The starting design was a 63-residue minibinder with three helices, set against an EVE domain-containing protein from Pseudomonadota. Every structure and binding effect described here was predicted by computation, not measured.

Target sequence: MKVSFWKLSQGTKEFSYAEILESIASGVVYVHKSTKAKGRSESAQGEDFVNAPIGDYFYLTHGNQGIYCIGQFTGPADIFSKHGHGWVERPFKFICAGVTRGAYDGEHKWWSPMDNSTFIKVPEAELKMFEDEILIPHFDLKLKKFGVKTKA

Starting binder sequence: EIIKELFKKYKPKFKRLARMALRDGDFEELWEFFRKYGKKYGERNVVSFIIQMFSEVKEEEDK

In silico complex, binder last:
């Protein structure tokens, strides 16, 4: 079985601290349906969120304020979102909390916290960098824990 | 250091509040704690602490 890892950002303009904590506690995350494609991608980020397979993992950011947790999608998208009109929601299983308070200090990638992307897959070719810059320093974990393979 | 102080002083209380939020959907006391101590210790630090408490409560339930 092949699973992917995604960045999921719930932005600070759209989510207060209370709202993102409630999202985490309730096991539901959100992406706006109108979130557009990044760069030359042919699929919009909102469509990618709807289409991401159940069982895929994501790391959750609150804009660039912090790397909060890892989740795993457990169900399909629902357009009747509690966060309001236009927001698609998906249930997830809480996997682990972030272990650091430090800001992200790695390279700028579309999947990095400093980028303005909302929902971006970590490309297979960049999984080792993702492990080195996100998983290890912010979660004390390696990709092997999630059954995600890296190219040697 | 701030996070370690929060863990030491408030862990049992926060853990109880996290259980109320996770099990009962009752966030009222958790928000009161967040407002009170977010001002004192920094909102990001308190958010991180709350998420750690959610993690611990969920791990206990998985046992």
């Amino acid at each position: 079985m092949k699973v992917s890892f995604w960045k999921l950002s719930q932005g600070t303009k759209e989510f207060s601290y209370a709202e993102i904590l409630e999202s985490i506690a309730s096991g539901v995350v959100y992406v706006h349906k109108s979130t557009k494609a990044k760069g030359r991608s042919e699929s919009a980020q909102g469509e990618d969120f709807v289409n991401a397979p159940i069982g895929d993992y994501f790391y959750l950011t609150h804009g660039n304020q912090g790397i909060y947790c890892i989740g795993q999608f457990t169900g399909p998208a629902d357009i009747f979102s509690k966060h309001g009109h236009g927001w698609v929601e998906r249930p997830f299983k809480f996997i682990c909390a972030g272990v650091t308070r430090g800001a992200y200090d790695g390279e700028h990638k579309w999947w990095s916290p400093m980028d303005n992307s909302t929902f971006i897959k970590v490309p297979e070719a960049e999984l080792k960098m993702f492990e080195d810059e996100i998983l290890i320093p912010h979660f004390d974990l390696k990709l092997k824990k999630f059954g995600v393979k890296t190219k040697a | 250091e701030i996070i370690k102080e929060l863990f030491k002083k408030y862990k049992p209380k926060f853990k109880r509040l996290a259980r109320m939020a996770l099990r009962d959907g009752d966030f009222e006391e958790l928000w009161e704690f967040f407002r009170k101590y977010g001002k004192k210790y920094g909102e990001r630090n308190v958010v991180s602490f709350i998420i750690q408490m959610f993690s611990e409560v969920k791990e206990e339930e998985d046992k």

The binder's third helix laid Val47, Ile50, Ile51 and Phe54 around Leu21 of a target helix. Nearby, binder Glu43 met target Tyr17, binder Arg44 reached target Gln65, and binder Ser55 and Lys58 rested on target Phe94. Phe27, Trp31 and Phe34 of the binder's second helix lined the target helix from Tyr17 to Ala25, and the first helix contributed Leu22. This design was the initial template, meaning the best design so far, from which each mutant was made and against which it was judged.

Lysine in place of Ile51, according to the model, probably lowered affinity by a large margin. The isoleucine had sat among target Leu21, Ile24, Tyr68, Phe94 and Ala97, where helix meets strands. The mutant could not be placed reliably on the target, presumably because a charge is costly to bury among such nonpolar groups.

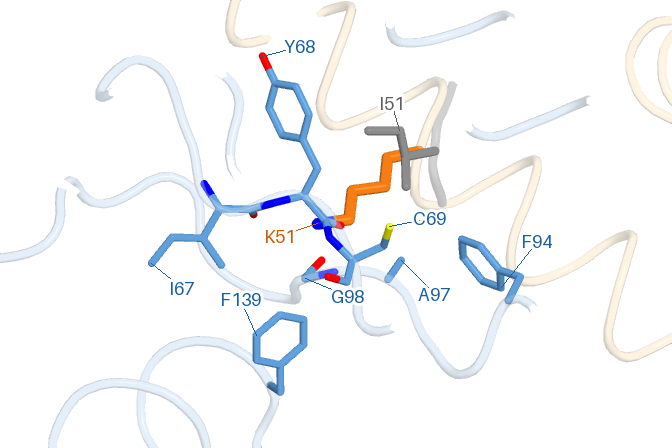
Lysine (orange) in place of Ile51 (gray), laid onto the template's pose, with target residues including Tyr68, Phe94 and Ala97 in blue. Each close-up shows one of several predicted models, with close polar atoms joined by dashes; only those that persist from model to model count as bonds in the text.

With alanine in place of Val47, the binder's hold was expected to tighten. Alanine kept the contacts with target Tyr17 and Leu21 and gave up Tyr68, while binder Phe34 gained target Leu21. The smaller side chain may have let the neighboring helices settle more comfortably. This mutant became the template.

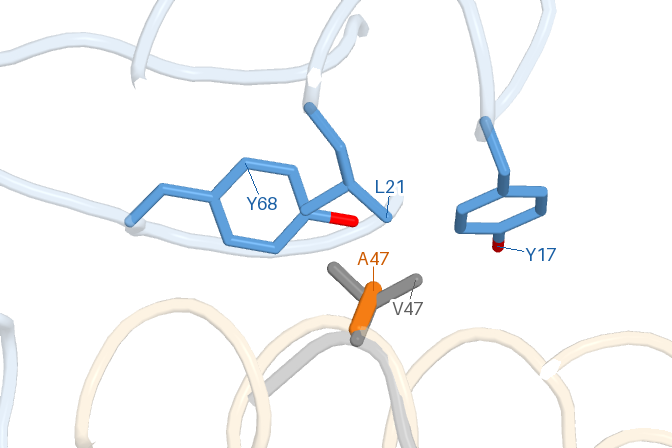
Alanine in place of Val47, beside target Tyr17, Leu21 and Tyr68.

Methionine in place of Phe54 weakened predicted binding. It still touched target Leu21 and Ala25, but binder Trp31 lost target Leu21, binder Ala47 lost target Tyr17, and binder Gln52 lost a hydrogen bond to the backbone of target Gly98. The rigid ring perhaps supported the surrounding interface better than a flexible chain.

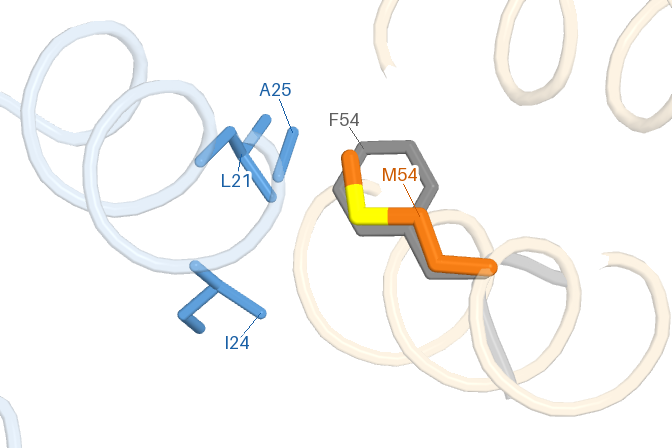
Methionine in place of Phe54, beside target Leu21, Ile24 and Ala25.

The mutant with lysine in place of Phe27 showed a loss in computed affinity. Lysine lay against target Glu22 and Ala25 as the ring had, and added a salt bridge to Glu22. Packing elsewhere was rearranged, with binder Ala47 leaving target Tyr17. An ion pair near solvent was apparently poor compensation for a broad nonpolar face.

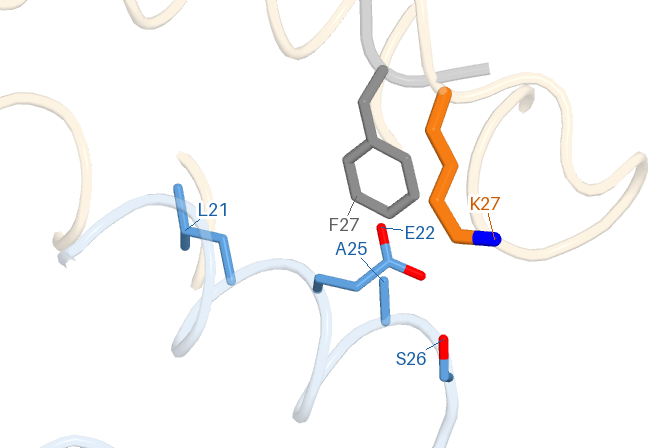
Lysine in place of Phe27, near target Glu22, Ala25 and Ser26.

Following the introduction of tyrosine in place of Phe27 and glycine in place of Ala47, modelled binding was reduced. Tyrosine hydrogen-bonded to target Glu22 and reached Ser26, whereas glycine only grazed target Tyr17 and Leu21. The binder shifted, its Leu22 leaving target Ala25 and its Arg44 exchanging target Gln65 for Tyr17 and Tyr68. Glycine removes packing surface and tends to destabilize helices, but the two effects could not be separated.

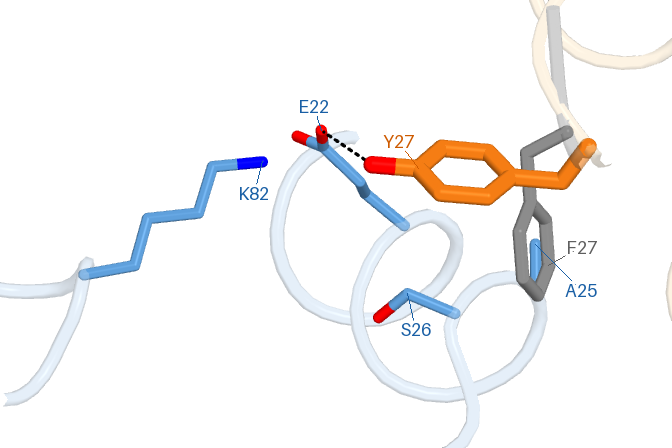
Tyrosine in place of Phe27, with the old binder laid onto the new pose, near target Glu22, Ala25 and Ser26.

By the model's estimate, asparagine in place of Trp31 with leucine in place of Ala47 probably lowered affinity. Tryptophan had covered target Ala18 and Leu21, and asparagine offered only a hydrogen bond to Glu22. Leucine reached further, to target Ile20 and Tyr68, but binder Ile51 lost target Leu21. Lost aromatic cover, crowding by leucine or both could have been responsible.

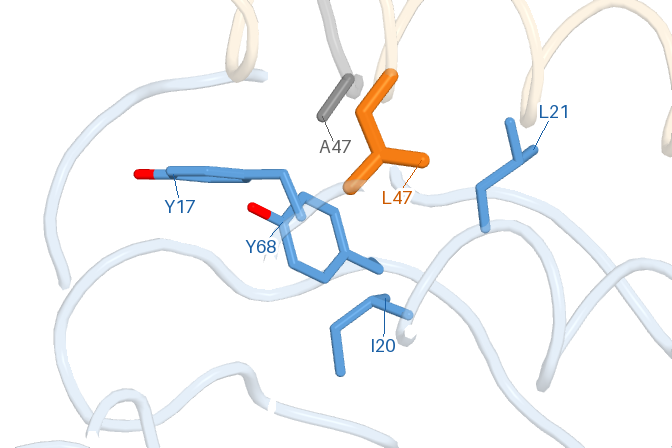
Leucine in place of Ala47, among target Tyr17, Ile20, Leu21 and Tyr68.

Given glutamine in place of Arg44 and serine in place of Gln52, the binder's hold was predicted to stay about the same. The new glutamine preserved the hydrogen bond to the backbone of target Gln65, while serine gave up bonds to target Gly98 and Thr100. Neither the arginine's charge nor those two loop bonds seemed essential.

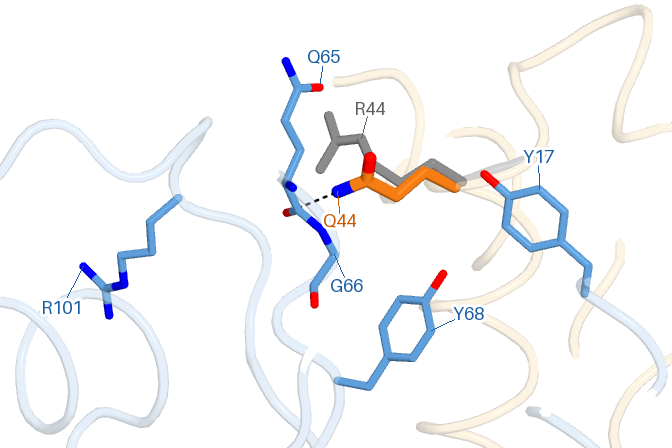
Glutamine in place of Arg44, near target Gln65, Gly66 and Tyr68.

Phenylalanine in place of Lys58 left computed binding essentially as it was. Both side chains rested on target Phe94, which suggested that the lysine's hydrocarbon stem already supplied what a ring could offer at this end of the third helix. The template kept its lysine.

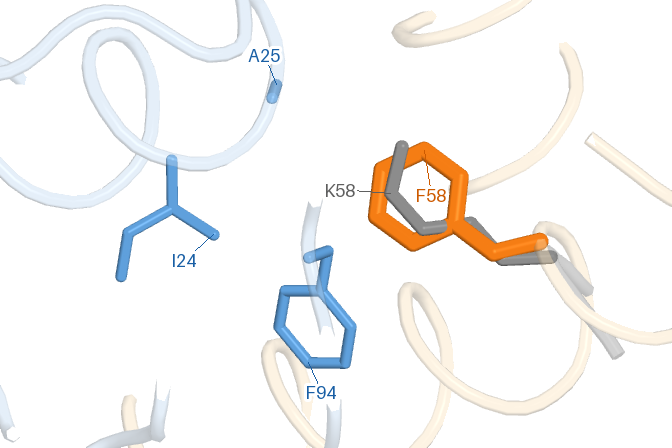
Phenylalanine in place of Lys58, beside target Ile24, Ala25 and Phe94.

For the mutant with glutamine in place of Phe27 and arginine in place of Glu43, the prediction was a large loss in affinity. No dependable bound arrangement emerged. One replacement took the ring off target Glu22 and Ala25, and the other reversed a charge beside target Tyr17. Either could have contributed.

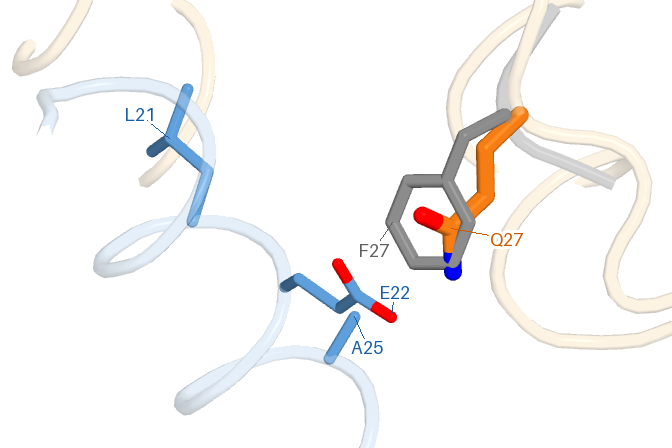
Glutamine in place of Phe27, near target Leu21, Glu22 and Ala25.

After asparagine was put in place of Arg44 and leucine in place of Ala47, predicted binding fell sharply. The original residues had met target Gln65, Tyr17 and Leu21, but the mutant's position was too uncertain to assign contacts. Leucine at binder position 47 had now appeared in two weaker mutants, consistent with limited room there, although it had not been tested alone.

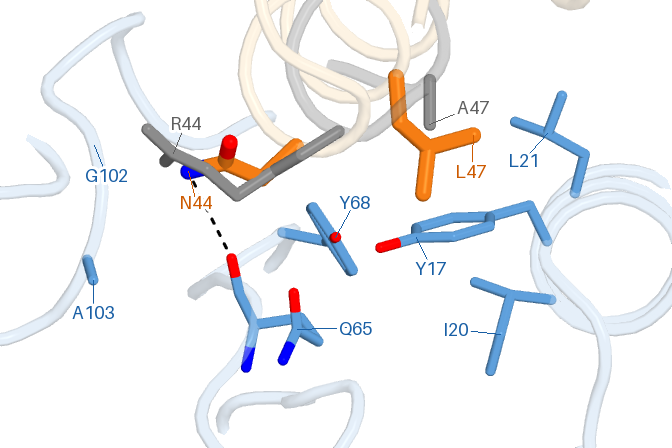
Asparagine in place of Arg44 and leucine in place of Ala47, near target Tyr17, Leu21, Gln65 and Tyr68.

Tryptophan in place of Phe54, per the model, probably caused a steep drop in affinity. Phenylalanine had fitted against target Leu21 and Ala25, whereas the mutant found no convincing way to dock. Aromatic character alone seemed insufficient, and the double ring may have been too large for the space.

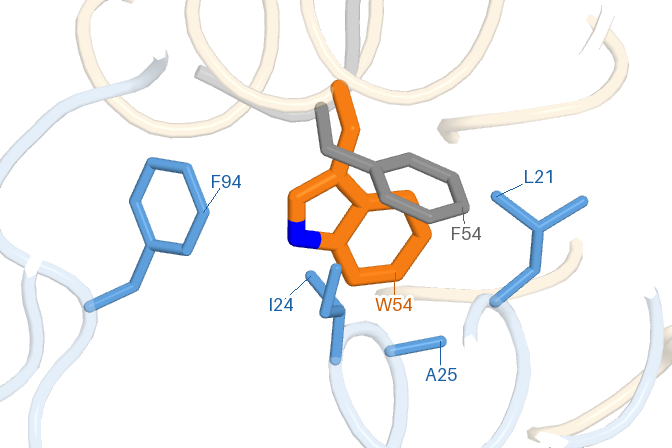
Tryptophan in place of Phe54, near target Leu21, Ile24, Ala25 and Phe94.

With asparagine in place of Phe27 and valine in place of Phe54, the binder's hold was expected to loosen greatly. Both rings had touched target Ala25, approaching from different binder helices, and without them the complex was poorly defined. The shorter side chains probably left too much of the target helix uncovered, though the share due to each was unknown.

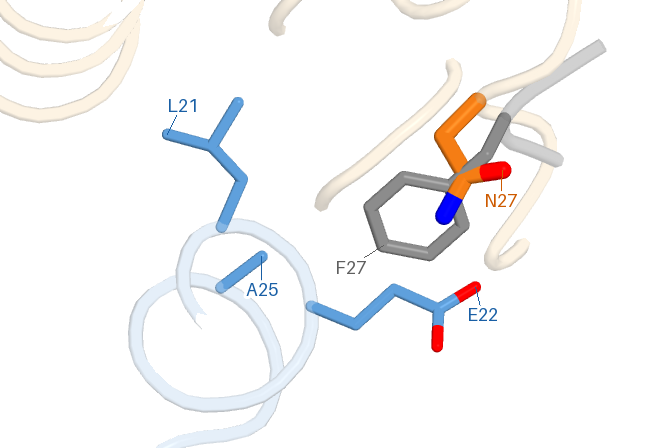
Asparagine in place of Phe27, laid onto the template's pose, near target Leu21, Glu22 and Ala25.

Methionine in place of Ile51 greatly weakened modelled binding. It retained target Ile24, Tyr68, Phe94 and Ala97 but lost Leu21, and binder Gln52 lost its bond to target Gly98. These modest changes hardly explained so large an effect. Taken with the lysine result, they suggested a pocket suited to isoleucine's compact, branched shape as well as its nonpolar character.

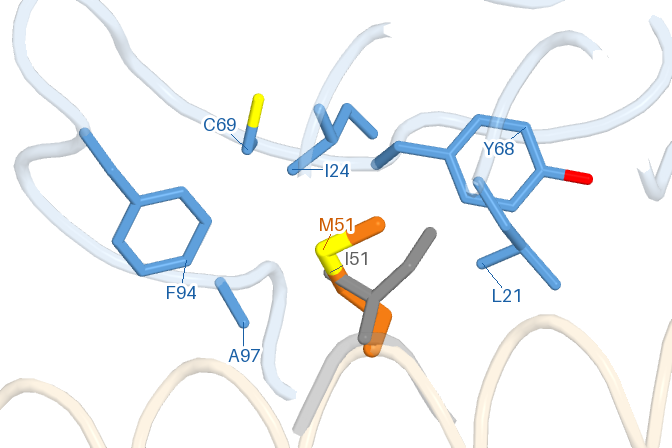
Methionine in place of Ile51, among target Leu21, Ile24, Tyr68, Phe94 and Ala97.

The mutant carrying methionine in place of Phe27 and phenylalanine in place of Lys58 registered a loss in predicted affinity. Both positions kept their partners, while binder Ala47 lost target Leu21 and binder Phe54 gained target Ile24. Because the Lys58 replacement had been neutral alone, methionine was the likelier cause.

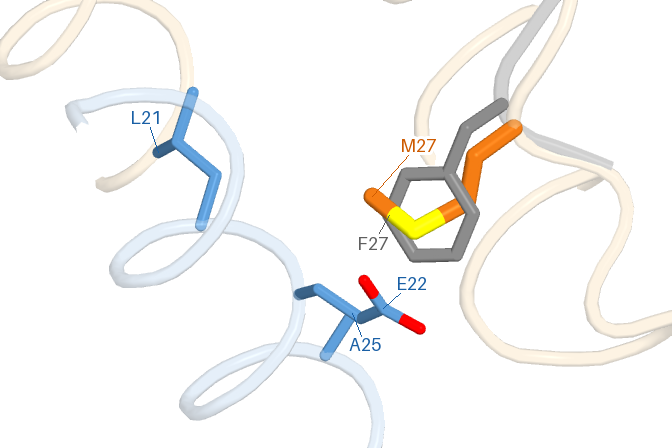
Methionine in place of Phe27, near target Leu21, Glu22 and Ala25.

Following the introduction of serine in place of Arg44 and phenylalanine in place of Ser48, computed binding was enhanced. Ser48 had scarcely reached target Tyr68, but the new ring lay against Val99, Thr100 and Arg101 of a target loop. Binder position 44 gave up target Gln65, and binder Ser44 and Asn45 both hydrogen-bonded to target Arg101. Engaging this loop apparently outweighed the loss of contact between binder Ile51 and target Phe94. Both replacements passed into the template.

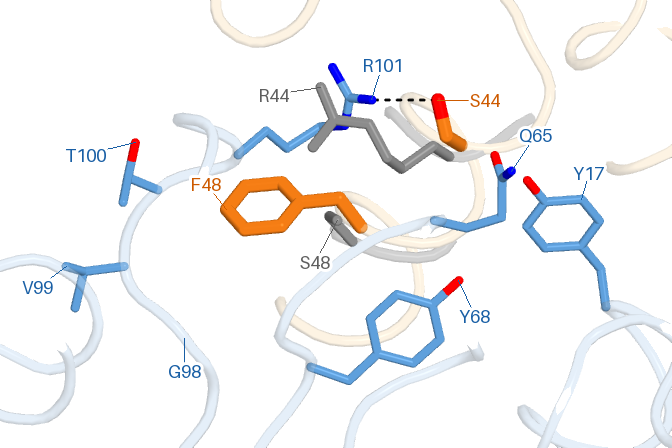
Serine in place of Arg44 and phenylalanine in place of Ser48, near target Gln65, Val99, Thr100 and Arg101.

According to the model, tyrosine in place of Trp31 probably lowered affinity. Tyrosine kept target Ala18 and hydrogen-bonded to Glu22, but no longer covered Leu21. Binder Leu30 picked up target Ala18 and Leu21, while binder Ser44 lost its bond to target Arg101. As with asparagine here, a polar contact seemed a poor exchange for tryptophan's broad surface.

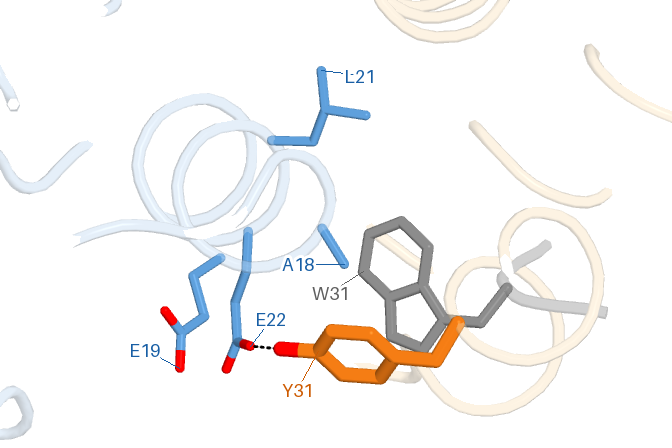
Tyrosine in place of Trp31, beside target Ala18, Leu21 and Glu22.

With methionine in place of Phe27, now on its own, the binder's hold was predicted to loosen. The side chain still met target Glu22 and Ala25, so the contacts did not explain the loss. A flat ring may cover this patch more closely, with less flexibility to surrender on binding.

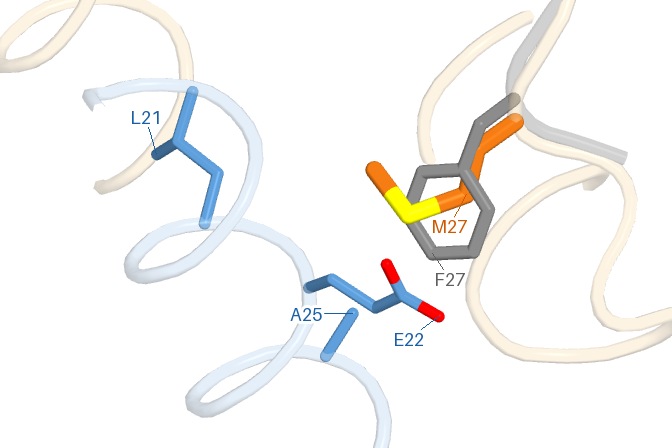
Methionine in place of Phe27, beside target Leu21, Glu22 and Ala25.

Isoleucine in place of Leu22, in the binder's first helix, strengthened predicted binding. Either isomer touched target Ala25, but binder Phe54 now reached target Ile24, and binder Lys58 hydrogen-bonded to the backbone of target Ile24 and Ala25. Moving the side-chain branch may have helped these residues settle around the end of the target helix. This mutant became the template.

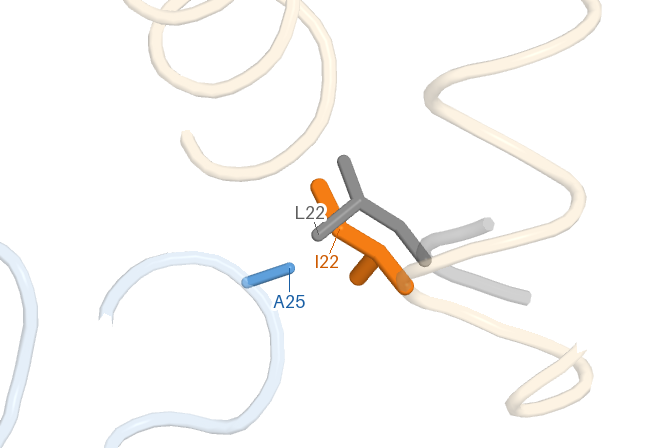
Isoleucine in place of Leu22, beside target Ala25.

The mutant with glutamine in place of Phe48 showed a loss in modelled affinity. Glutamine lay against target Tyr68 and left the Val99 to Arg101 loop, and binder Ile3, Ser44 and Asn45 all lost target Arg101. Binder Ser44 bonded to target Gln65 instead, and binder Ile51 gained target Phe94 and Ala97, without making up the difference. This single replacement suggested that the ring anchored the loop contacts.

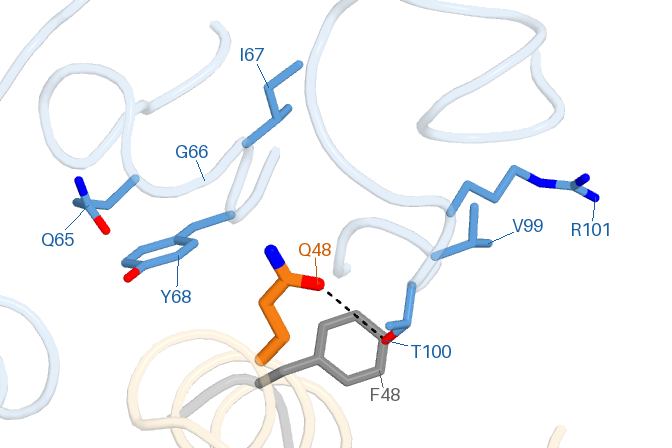
Glutamine in place of Phe48, near target Tyr68, Val99, Thr100 and Arg101.

The best design therefore carried isoleucine in place of Leu22, serine in place of Arg44, alanine in place of Val47 and phenylalanine in place of Ser48. It was predicted to bind far better than the starting design, with a confidently modelled interface.

Final binder sequence: EIIKELFKKYKPKFKRLARMAIRDGDFEELWEFFRKYGKKYGESNVAFFIIQMFSEVKEEEDK

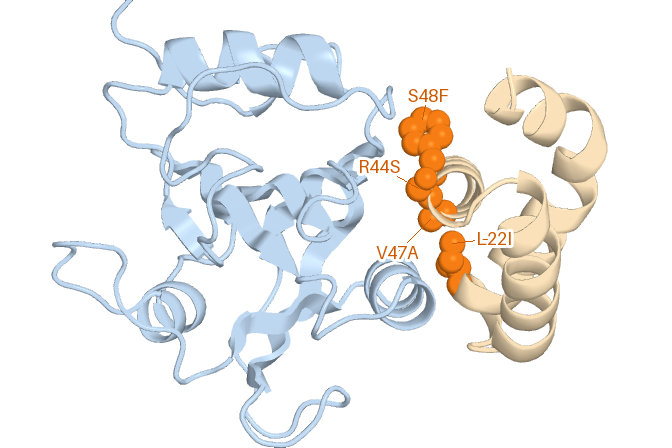
The whole final complex, with the target pale blue, the binder pale orange and the side chains that differ from the start as orange spheres.

The predictions favored a binder that wrapped target Leu21, Ile24 and Ala25 in closely fitted nonpolar side chains: a branched isoleucine at binder position 51, phenylalanines at 27 and 54, and tryptophan at 31, supported by a small alanine at 47 and isoleucine at 22. They also favored a second foothold on the target's Val99 to Arg101 loop, with phenylalanine at binder position 48 and short hydrogen-bonding side chains at 44 and 45. Binder positions 52 and 58 appeared more tolerant in the template where they were tested. The changes to avoid, by the same predictions, were a charged or unbranched chain at binder position 51, a bulkier or more flexible residue at 54, and any trade of aromatic packing for a polar bond to target Glu22.